# Design review: a nanobody against segregation and condensation protein B

The target is segregation and condensation protein B (ScpB) from Eubacteriales, possibly one domain of it. ScpB works with ScpA and SMC in bacterial chromosome organization. The binder is a nanobody.

Target sequence: MDIKEIESVVESLLFASGDALSLDKMCEIIEVDRKTLKNIISSMIVKYNNSSRGIMIREIDDGYQLCTKPDYHEYIAKLFVPRQKQGLSQAAFETLAIIAYNQPVTRAKIESLRGVNSESSITRLLERNLIKEAGRLDAPGKPILYETTEEFLRCFGFSSLKDLPLLGMVGQEK

Starting nanobody: QVQLQESGGGLVQAGGSLRLSCAASGSTSSITWMGWYRQAPGKQREFVAISMGEFTLYAGSVKGRFTISRDNAKNTVYLQMNSLEPEDTAVYYCNVNANRTQYWGQGTQVTVSA

Predicted complex (target, then binder):
């Protein structure tokens, strides 16, 4: 199997998976060693990310994922009528903004910055997949940490958290 | 390309009100948010308010006194400033994000006298 054929198989696997796919799993399927496959995928990442195509490959802790380029998230947001954000209360949006700038963050910290109870807002944001659990703080009670999701970026038409123009000044870290 | 025209600044006594306007023109169909920042002499530019679709966010120091609103037909964002205090004295800047590019107005002076 030549390099171009291996690339085609990797692309097919990442597309069919829809989520991150581990390097080890792809090595098993393709029957290619880790170093060789990693080098091939690294080359593919450069090709995709520098191309005029609308898709890219990104590296995640456990593998690789085929996804849309952030440059086009504003168009993708228009495809999905923003029902997710239309049903969101102002209080939930304020909570979301605080999470976006202070992530990973506990409920206690969110409430400290907002000055009000945030349980219902956090529940609503979780239901809408705008935030997710990001582990637990190593402190008494092991409180849950929250962070924003890729769905948050897509729903609001942002390319990355760096493109959130004003959230760093809302609910300041102090 | 987005151009911004700010208006509404001026001198007012403490406790008074002002309404700032910022009209956006040009390639406005891609605007994702519009907002206001301010900069007092010798201080860093700080966030005041943002309008993002149906949602608004305010700095803690102005919440309850200032109201941001938007007229989508005119591509204009407003800042209604009530119960003004001398600490609100600053140059107020309109800020707009369109197609991942941020645009800034030239600023309008607001001065609140005791």
């Amino acid at each position: 199997m030549d390099i171009k054929e291996i690339e085609s198989v990797v692309e097919s696997l990442l597309f069919a998976s829809g989520d991150a796919l581990s390097l080890d799993k792809m090595c098993e399927i393709i029957e290619v060693d880790r170093k060789t496959l990693k080098n091939i995928i690294s080359s593919m990442i450069v090709k995709y990310n520098n191309s005029s195509r609308g898709i890219m490959i990104r590296e995640i802790d456990d593998g690789y994922q085929l996804c849309t380029k952030p440059d086009y998230h504003e168009y993708i947001a228009k495809l999905f009528v923003p029902r997710q954000k239309q049903g969101l209360s102002q209080a939930a949006f304020e909570t979301l903004a605080i999470i976006a700038y202070n992530q990973p963050v506990t409920r206690a910290k969110i409430e400290s910055l907002r000055g009000v109870n945030s349980e219902s807002s956090i529940t609503r944001l979780l239901e809408r997949n705008l935030i997710k659990e990001a582990g637990r703080l190593d402190a008494p009670g092991k409180p849950i940490l929250y962070e924003t999701t890729e769905e948050f970026l897509r729903c609001f038409g942002f390319s990355s958290l760096k493109d959130l123009p004003l959230l760093g000044m809302v609910g300041q870290e102090k | 390309q987005v151009q911004l025209q700010e208006s509404g600044g001026g001198l007012v006594q403490a406790g008074g009100s002002l309404r700032l306007s910022c009209a956006a023109s040009g390639s406005t169909s891609s605007i994702t948010w519009m907002g206001w920042y301010r900069q007092a002499p010798g201080k860093q530019r700080e966030f005041v308010a943002i309008s993002m679709g149906e949602f608004t966010l305010y700095a803690g120091s102005v919440k309850g006194r200032f109201t941001i609103s938007r007229d989508n037909a005119k591509n204009t964002v407003y800042l209604q400033m009530n119960s003004l205090e001398p600490e609100d004295t600053a140059v107020y800047y309109c800020n707009v994000n369109a197609n991942r590019t941020q645009y800034w107005g030239q600023g309008t002076q607001v001065t609140v006298s005791a």

Structures and binding changes alike are computed, not measured: each change reflects how a structure prediction model rates that variant's interface. Residues are numbered sequentially along each chain.

The starting design sits across a greasy patch flanked by charge. In CDR2, binder M52, F55 and L57 cover target F93, with F55 also reaching L88 and F156, and L57 reaching A97. The backbone of binder T56 hydrogen-bonds to target Q90. Binder W33, in CDR1, rests on target F158 and P165, while framework Y37 meets L166. Two salt bridges frame the patch: binder K63 with target E94, and binder R100, in CDR3, with target D71. This is the first incumbent.

## F55W/N99H

Binder F55 lies against target L88, F93 and F156; N99, in CDR3, has no steady contact. The predicted verdict on F55W/N99H is essentially unchanged binding, so the incumbent stays. W55 keeps its aromatic contacts and adds a hydrogen bond to the backbone of L88, while H99 reaches E74. The pose shifts, and W33 loses F158 as R100 loses S159, which may offset the gains.

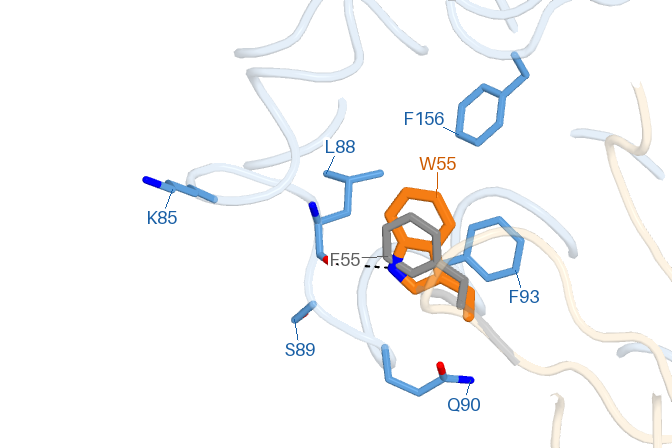
F55W in close-up, with the old side chain gray, the new one orange and target residues, including L88, F93 and F156, blue. The close-ups each come from a single predicted structure, whose polar contacts are dashed; some don't hold up in repeat predictions, and the text doesn't count them.

## I50W

Binder I50, in CDR2, has no steady target contact in the incumbent. Variant I50W is annotated, by prediction, as affinity-lowering, and the incumbent stays. The model does not place W50 reliably, so no new contacts can be read. Tryptophan is much bulkier than isoleucine, and crowding is a plausible reason.

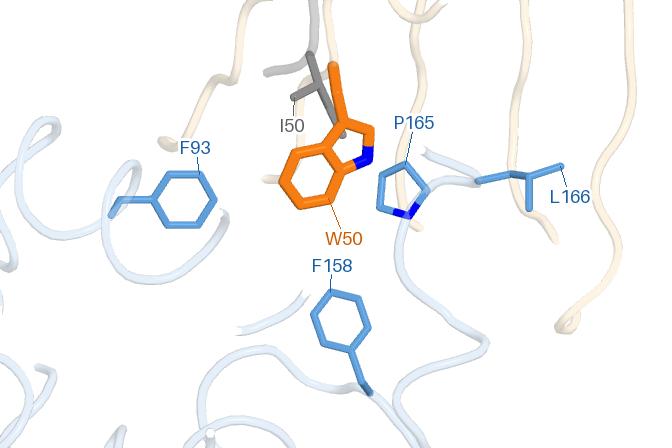
I50W in close-up, near target F93, F158, P165 and L166.

## E54R

Binder E54, also in CDR2, makes no steady contact. The mutation swaps its negative charge for a positive one. Predicted outcome of E54R: it destabilizes the complex with the target, and the incumbent stays. R54 has no dependable placement, and the contacts do not explain the loss.

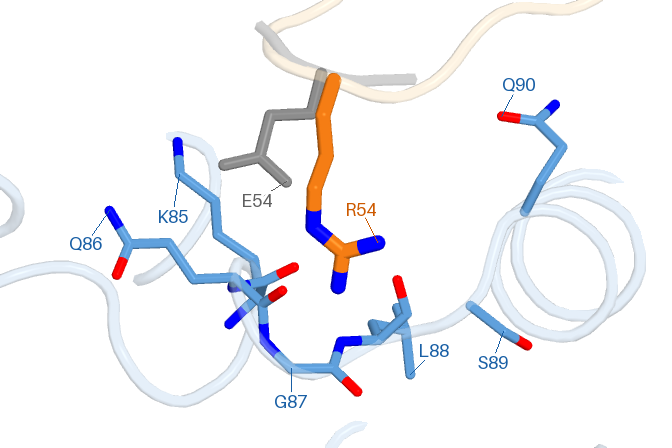
E54R in close-up, the variant laid onto the earlier design's pose, near target K85, L88 and Q90.

## S30R

Binder S30, in CDR1, only grazes target E74. The predicted verdict on S30R is improved binding, and it becomes the incumbent. R30 now lies against E74 and forms a salt bridge with it, at the cost of L57's contact with E94. Pairing a positive side chain with a negative target residue likely accounts for the gain.

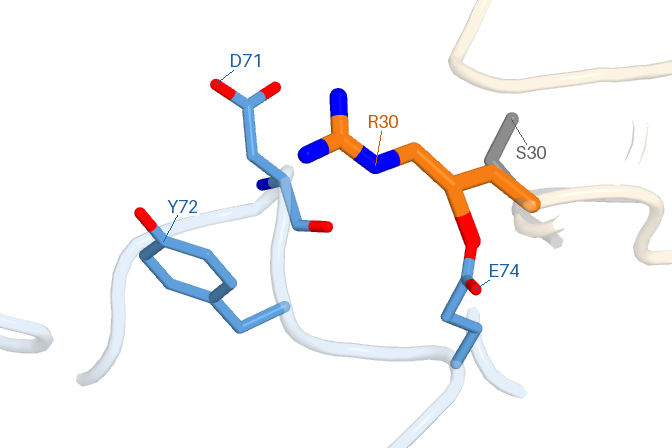
S30R in close-up, the old binder laid onto the new pose, near target D71, Y72 and E74.

## R30D/F55L

This pair replaces the arginine that bridges to target E74 and the phenylalanine that covers K85, L88, F93 and F156. Variant R30D/F55L is annotated, by prediction, as strongly affinity-lowering; the incumbent stays. Neither new side chain is placed reliably. Aspartate would put like charge near E74, and leucine lacks an aromatic ring, but the pair cannot show which matters more.

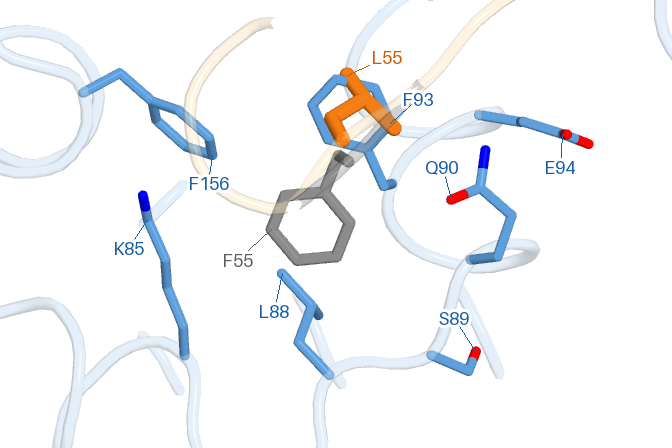
F55L in close-up, the variant laid onto the earlier design's pose, near target L88, F93 and F156.

## Y58N/N97Y

Binder Y58, in CDR2, skims target V170, and N97, in CDR3, skims D163. Predicted outcome of Y58N/N97Y: it leaves the complex with the target about as it was, so the incumbent stays. N58 loses its slight contact, while Y97 packs against D163 and hydrogen-bonds to it. Elsewhere, E46 gains M169, but K63 loses its salt bridge with E94 and R100 loses S159. These exchanges may roughly cancel.

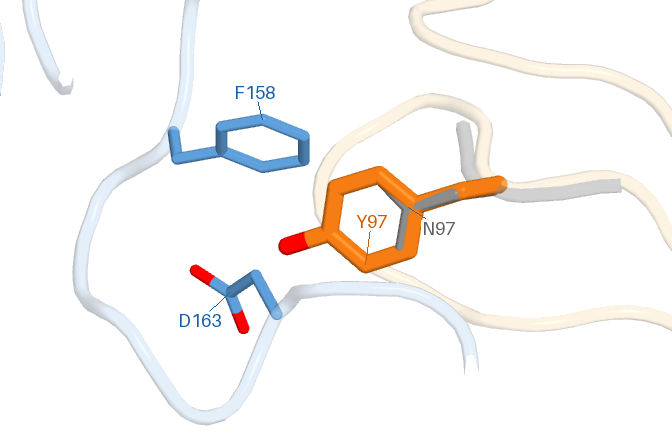
N97Y in close-up, the old binder laid onto the new pose, near target F158 and D163.

## R30P

Here the arginine paired with target E74 becomes proline. The predicted verdict on R30P is reduced binding, and the incumbent stays. P30 has no trustworthy position in the model. Proline carries no charge, so it cannot replace the salt bridge, which is the likely reason.

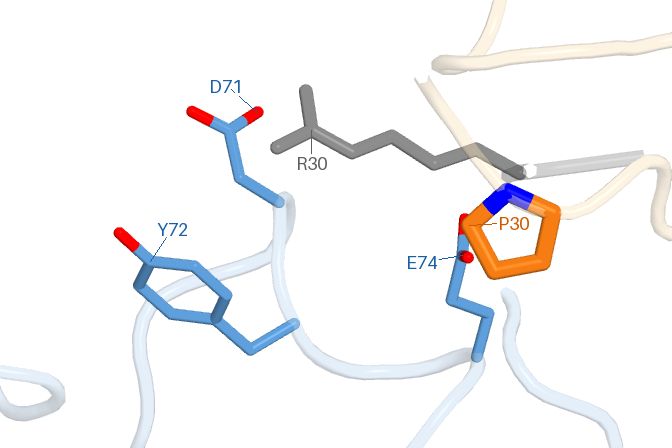
R30P in close-up, the variant laid onto the earlier design's pose, near target D71, Y72 and E74.

## I50V

Binder I50 now rests on target P165. The mutation trims it slightly while keeping it nonpolar. Variant I50V is annotated, by prediction, as affinity-enhancing, and it becomes the incumbent, joining R30. V50 makes the same contact with P165, so the contact list does not explain the gain; a better fit for a smaller side chain is possible.

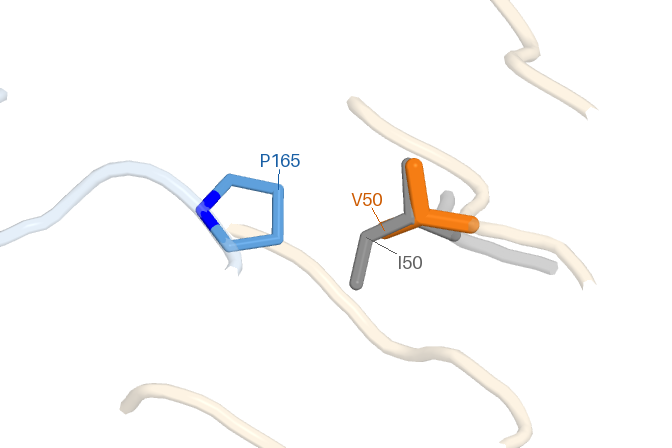
I50V in close-up, beside target P165.

## F55W/L57Y

Binder F55 covers target L88, F93 and F156, while its neighbor L57 covers F93 and A97. Predicted outcome of F55W/L57Y: it strongly destabilizes the complex with the target, and the incumbent stays. W55 keeps all three contacts; Y57 keeps A97 and gains L167 but loses F93. The larger, more polar side chain at 57 may fit poorly, though the pair does not isolate it.

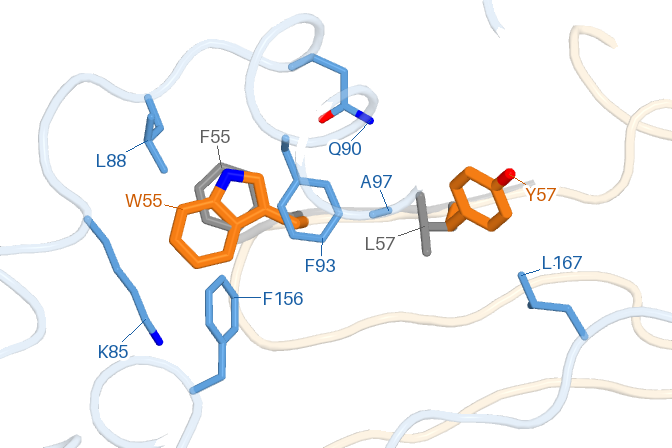
F55W/L57Y in close-up, near target L88, F93, A97, F156 and L167.

## T32V/L57V

Binder T32, in CDR1, touches target F158, and L57 touches F93 and A97. The predicted verdict on T32V/L57V is strongly reduced binding; the incumbent stays. V32 keeps F158, but V57 keeps only F93. The pose also shifts, and R30 loses its contacts with E74 and its hydrogen bond to Y75. Valine's shorter reach may explain the loss of A97, but the two mutations cannot be separated.

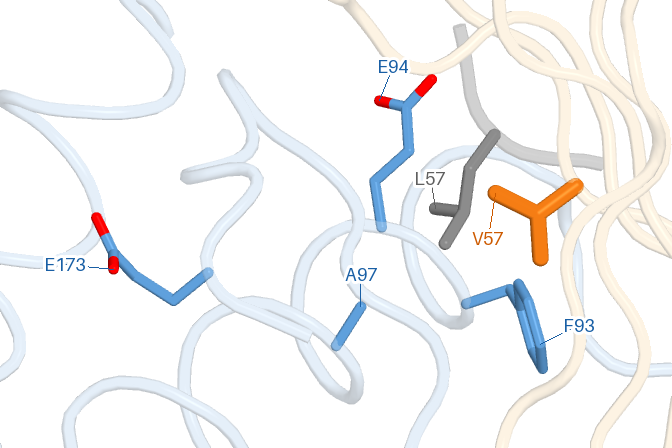
L57V in close-up, near target F93, E94 and A97.

## E54K

Binder E54 now brushes target Q90. Variant E54K is annotated, by prediction, as roughly affinity-preserving, so the incumbent stays. K54 makes only light contacts, with K85, G87, L88 and Q90. The earlier E54R also introduced positive charge yet was predicted to weaken binding, albeit on a different incumbent, so charge alone does not explain this position.

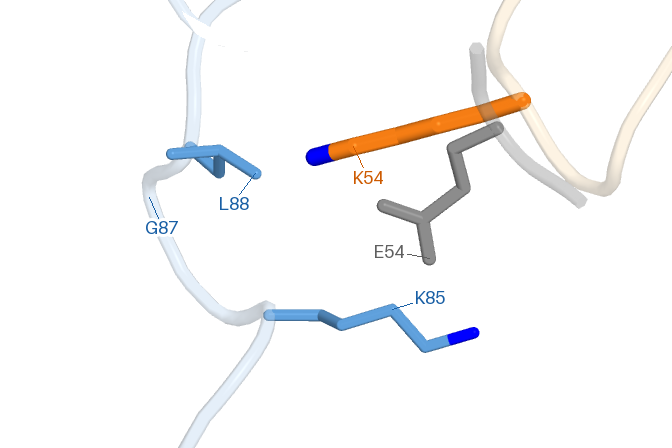
E54K in close-up, near target K85, G87 and L88.

## T56Y/R100H

Binder T56 offers its backbone to target Q90. R100 forms a salt bridge with D71 and hydrogen-bonds to S159. Predicted outcome of T56Y/R100H: it stabilizes the complex with the target, and it becomes the incumbent. Y56 keeps the backbone hydrogen bond and now packs against Q90. H100 gives up the salt bridge but hydrogen-bonds to the backbone of D71 and to E74, S159 and D163, and also packs on F158. The broader polar network may help; the credit belongs to the pair.

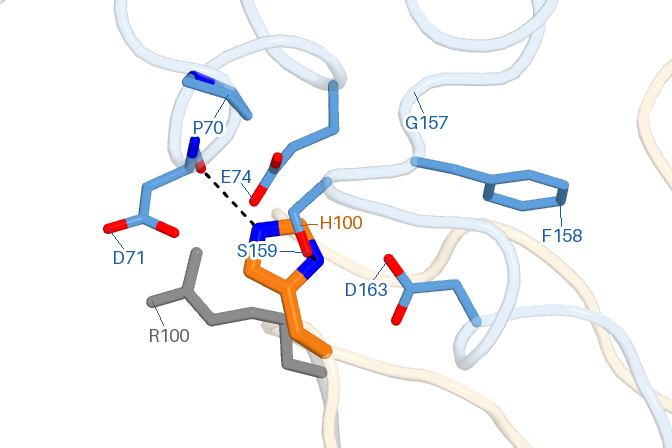
R100H in close-up, near target D71, E74, F158, S159 and D163.

## Y56R/H100Y

Both residues just introduced change again: Y56, which packs on target Q90, and H100, which reaches D71, E74, S159 and D163. The predicted verdict on Y56R/H100Y is reduced binding, and the incumbent stays. R56 keeps only the backbone hydrogen bond. Y100 hydrogen-bonds to the backbone of P70 and D71 but loses its bonds to E74, S159 and D163, while R30 loses its salt bridge with E74. The thinner polar network is a likely contributor.

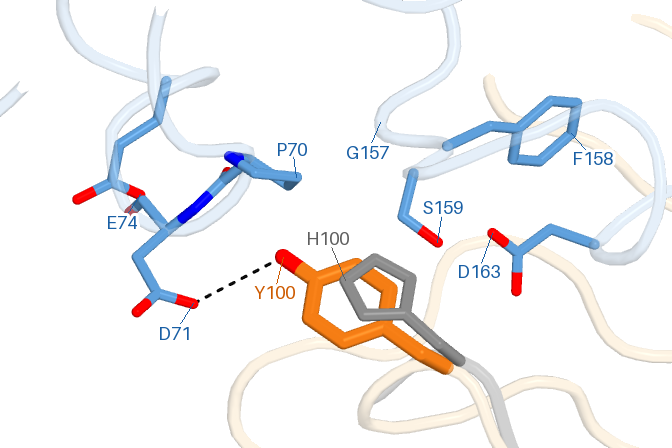
H100Y in close-up, near target P70, D71, E74, S159 and D163.

## F55L

Now F55 changes alone, from contacts with target L88, Q90, F93 and F156. Variant F55L is annotated, by prediction, as affinity-lowering; the incumbent stays. L55 retains only F93, and Y56 no longer packs on Q90. Leucine is smaller and has no aromatic ring, which probably leaves this patch less well covered.

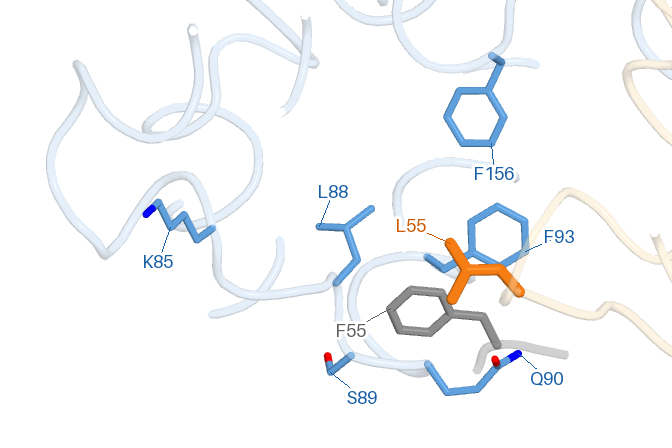
F55L in close-up, near target L88, Q90, F93 and F156.

## W33L/F55N

Binder W33 packs on target F158, L164 and P165 and hydrogen-bonds to the backbone of D163; F55 covers the neighboring aromatic patch. Predicted outcome of W33L/F55N: it strongly destabilizes the complex with the target, and the incumbent stays. Neither replacement is placed with confidence. Both aromatic rings are gone, and asparagine is polar where the target is greasy, a likely joint cause.

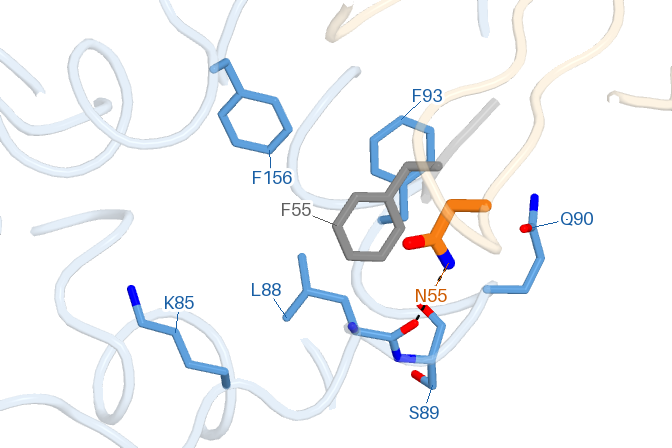
F55N in close-up, near target L88, F93 and F156.

## V50F

Binder V50 sits on target P165. The predicted verdict on V50F is reduced binding, so the incumbent stays. F50 actually gains F93 and L167 while keeping P165, but S29 loses its backbone hydrogen bond to K78 and R30 loses its contacts with Y75. More greasy contact does not help here; phenylalanine's size may disturb the fit.

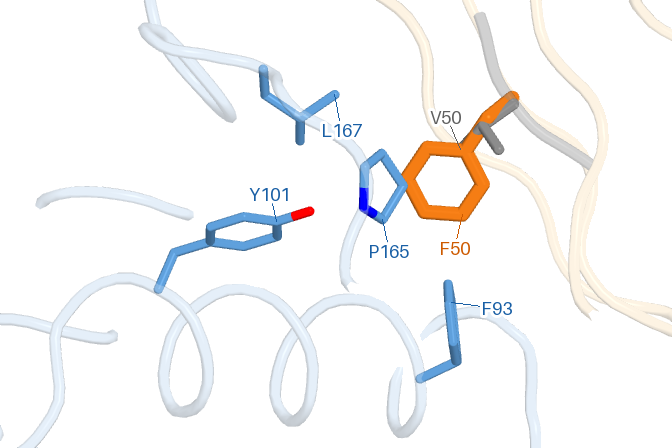
V50F in close-up, near target F93, P165 and L167.

## L57E

Binder L57, packed on target F93 and A97, becomes glutamate. Variant L57E is annotated, by prediction, as strongly affinity-lowering, and the incumbent stays. E57 has no reliable placement. A negative charge suits a nonpolar surface poorly, especially with target E94 nearby, which is the probable reason.

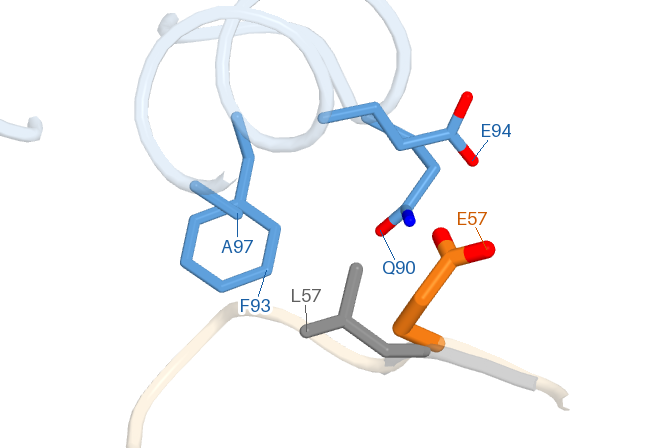
L57E in close-up, the variant laid onto the earlier design's pose, near target F93, E94 and A97.

## S29R/Y56R

Binder S29, in CDR1, hydrogen-bonds through its backbone to target K78, and Y56 packs on Q90. Predicted outcome of S29R/Y56R: it destabilizes the complex with the target, and the incumbent stays. R29 finds no steady contact, and R56 keeps only its backbone bond. H100 also loses its bonds to E74 and the D71 backbone. Positive charge near K78 may be unhelpful, but the pair leaves this unresolved.

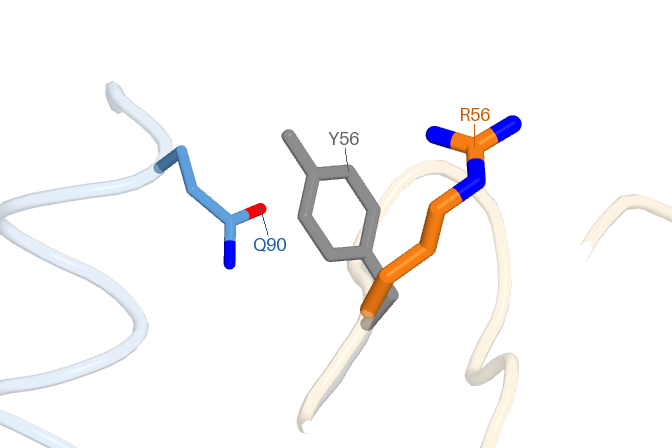
Y56R in close-up, beside target Q90.

## The overall best and what this target wants

The best design is T56Y/R100H built on S30R and I50V. Its predicted binding is far better than the start's, though the modelled interface is only moderately confident.

Final nanobody: QVQLQESGGGLVQAGGSLRLSCAASGSTSRITWMGWYRQAPGKQREFVAVSMGEFYLYAGSVKGRFTISRDNAKNTVYLQMNSLEPEDTAVYYCNVNANHTQYWGQGTQVTVSA

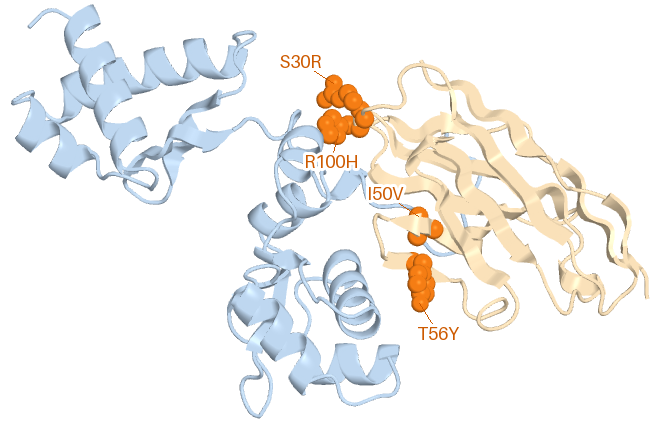
The whole final complex, with the target pale blue, the binder pale orange and the side chains that differ from the start shown as orange spheres.

The predictions favor an aromatic side chain at binder 55, against target L88, F93 and F156. Phenylalanine is the safest choice: leucine alone weakens predicted binding, while tryptophan holds level in one pair and falls in another. At 57, keep leucine over F93 and A97; glutamate alone is strongly unfavorable, and tyrosine and valine do poorly in pairs. W33 belongs to the same greasy core, but its only replacement came alongside F55N.

Position 50 favors a small nonpolar side chain beside P165. Valine beats isoleucine, and both tryptophan and phenylalanine lower predicted binding, so avoid bulk even when it adds contacts.

At 30, arginine suits acidic E74; proline loses that pairing, and aspartate fares badly in a pair. Histidine at 100 and tyrosine at 56 look favorable together, serving the polar D71, S159 and D163 region and Q90 respectively, but their separate contributions remain unknown. Position 54 tolerates lysine, yet arginine there was unfavorable in an earlier background, so positive charge is no general rule.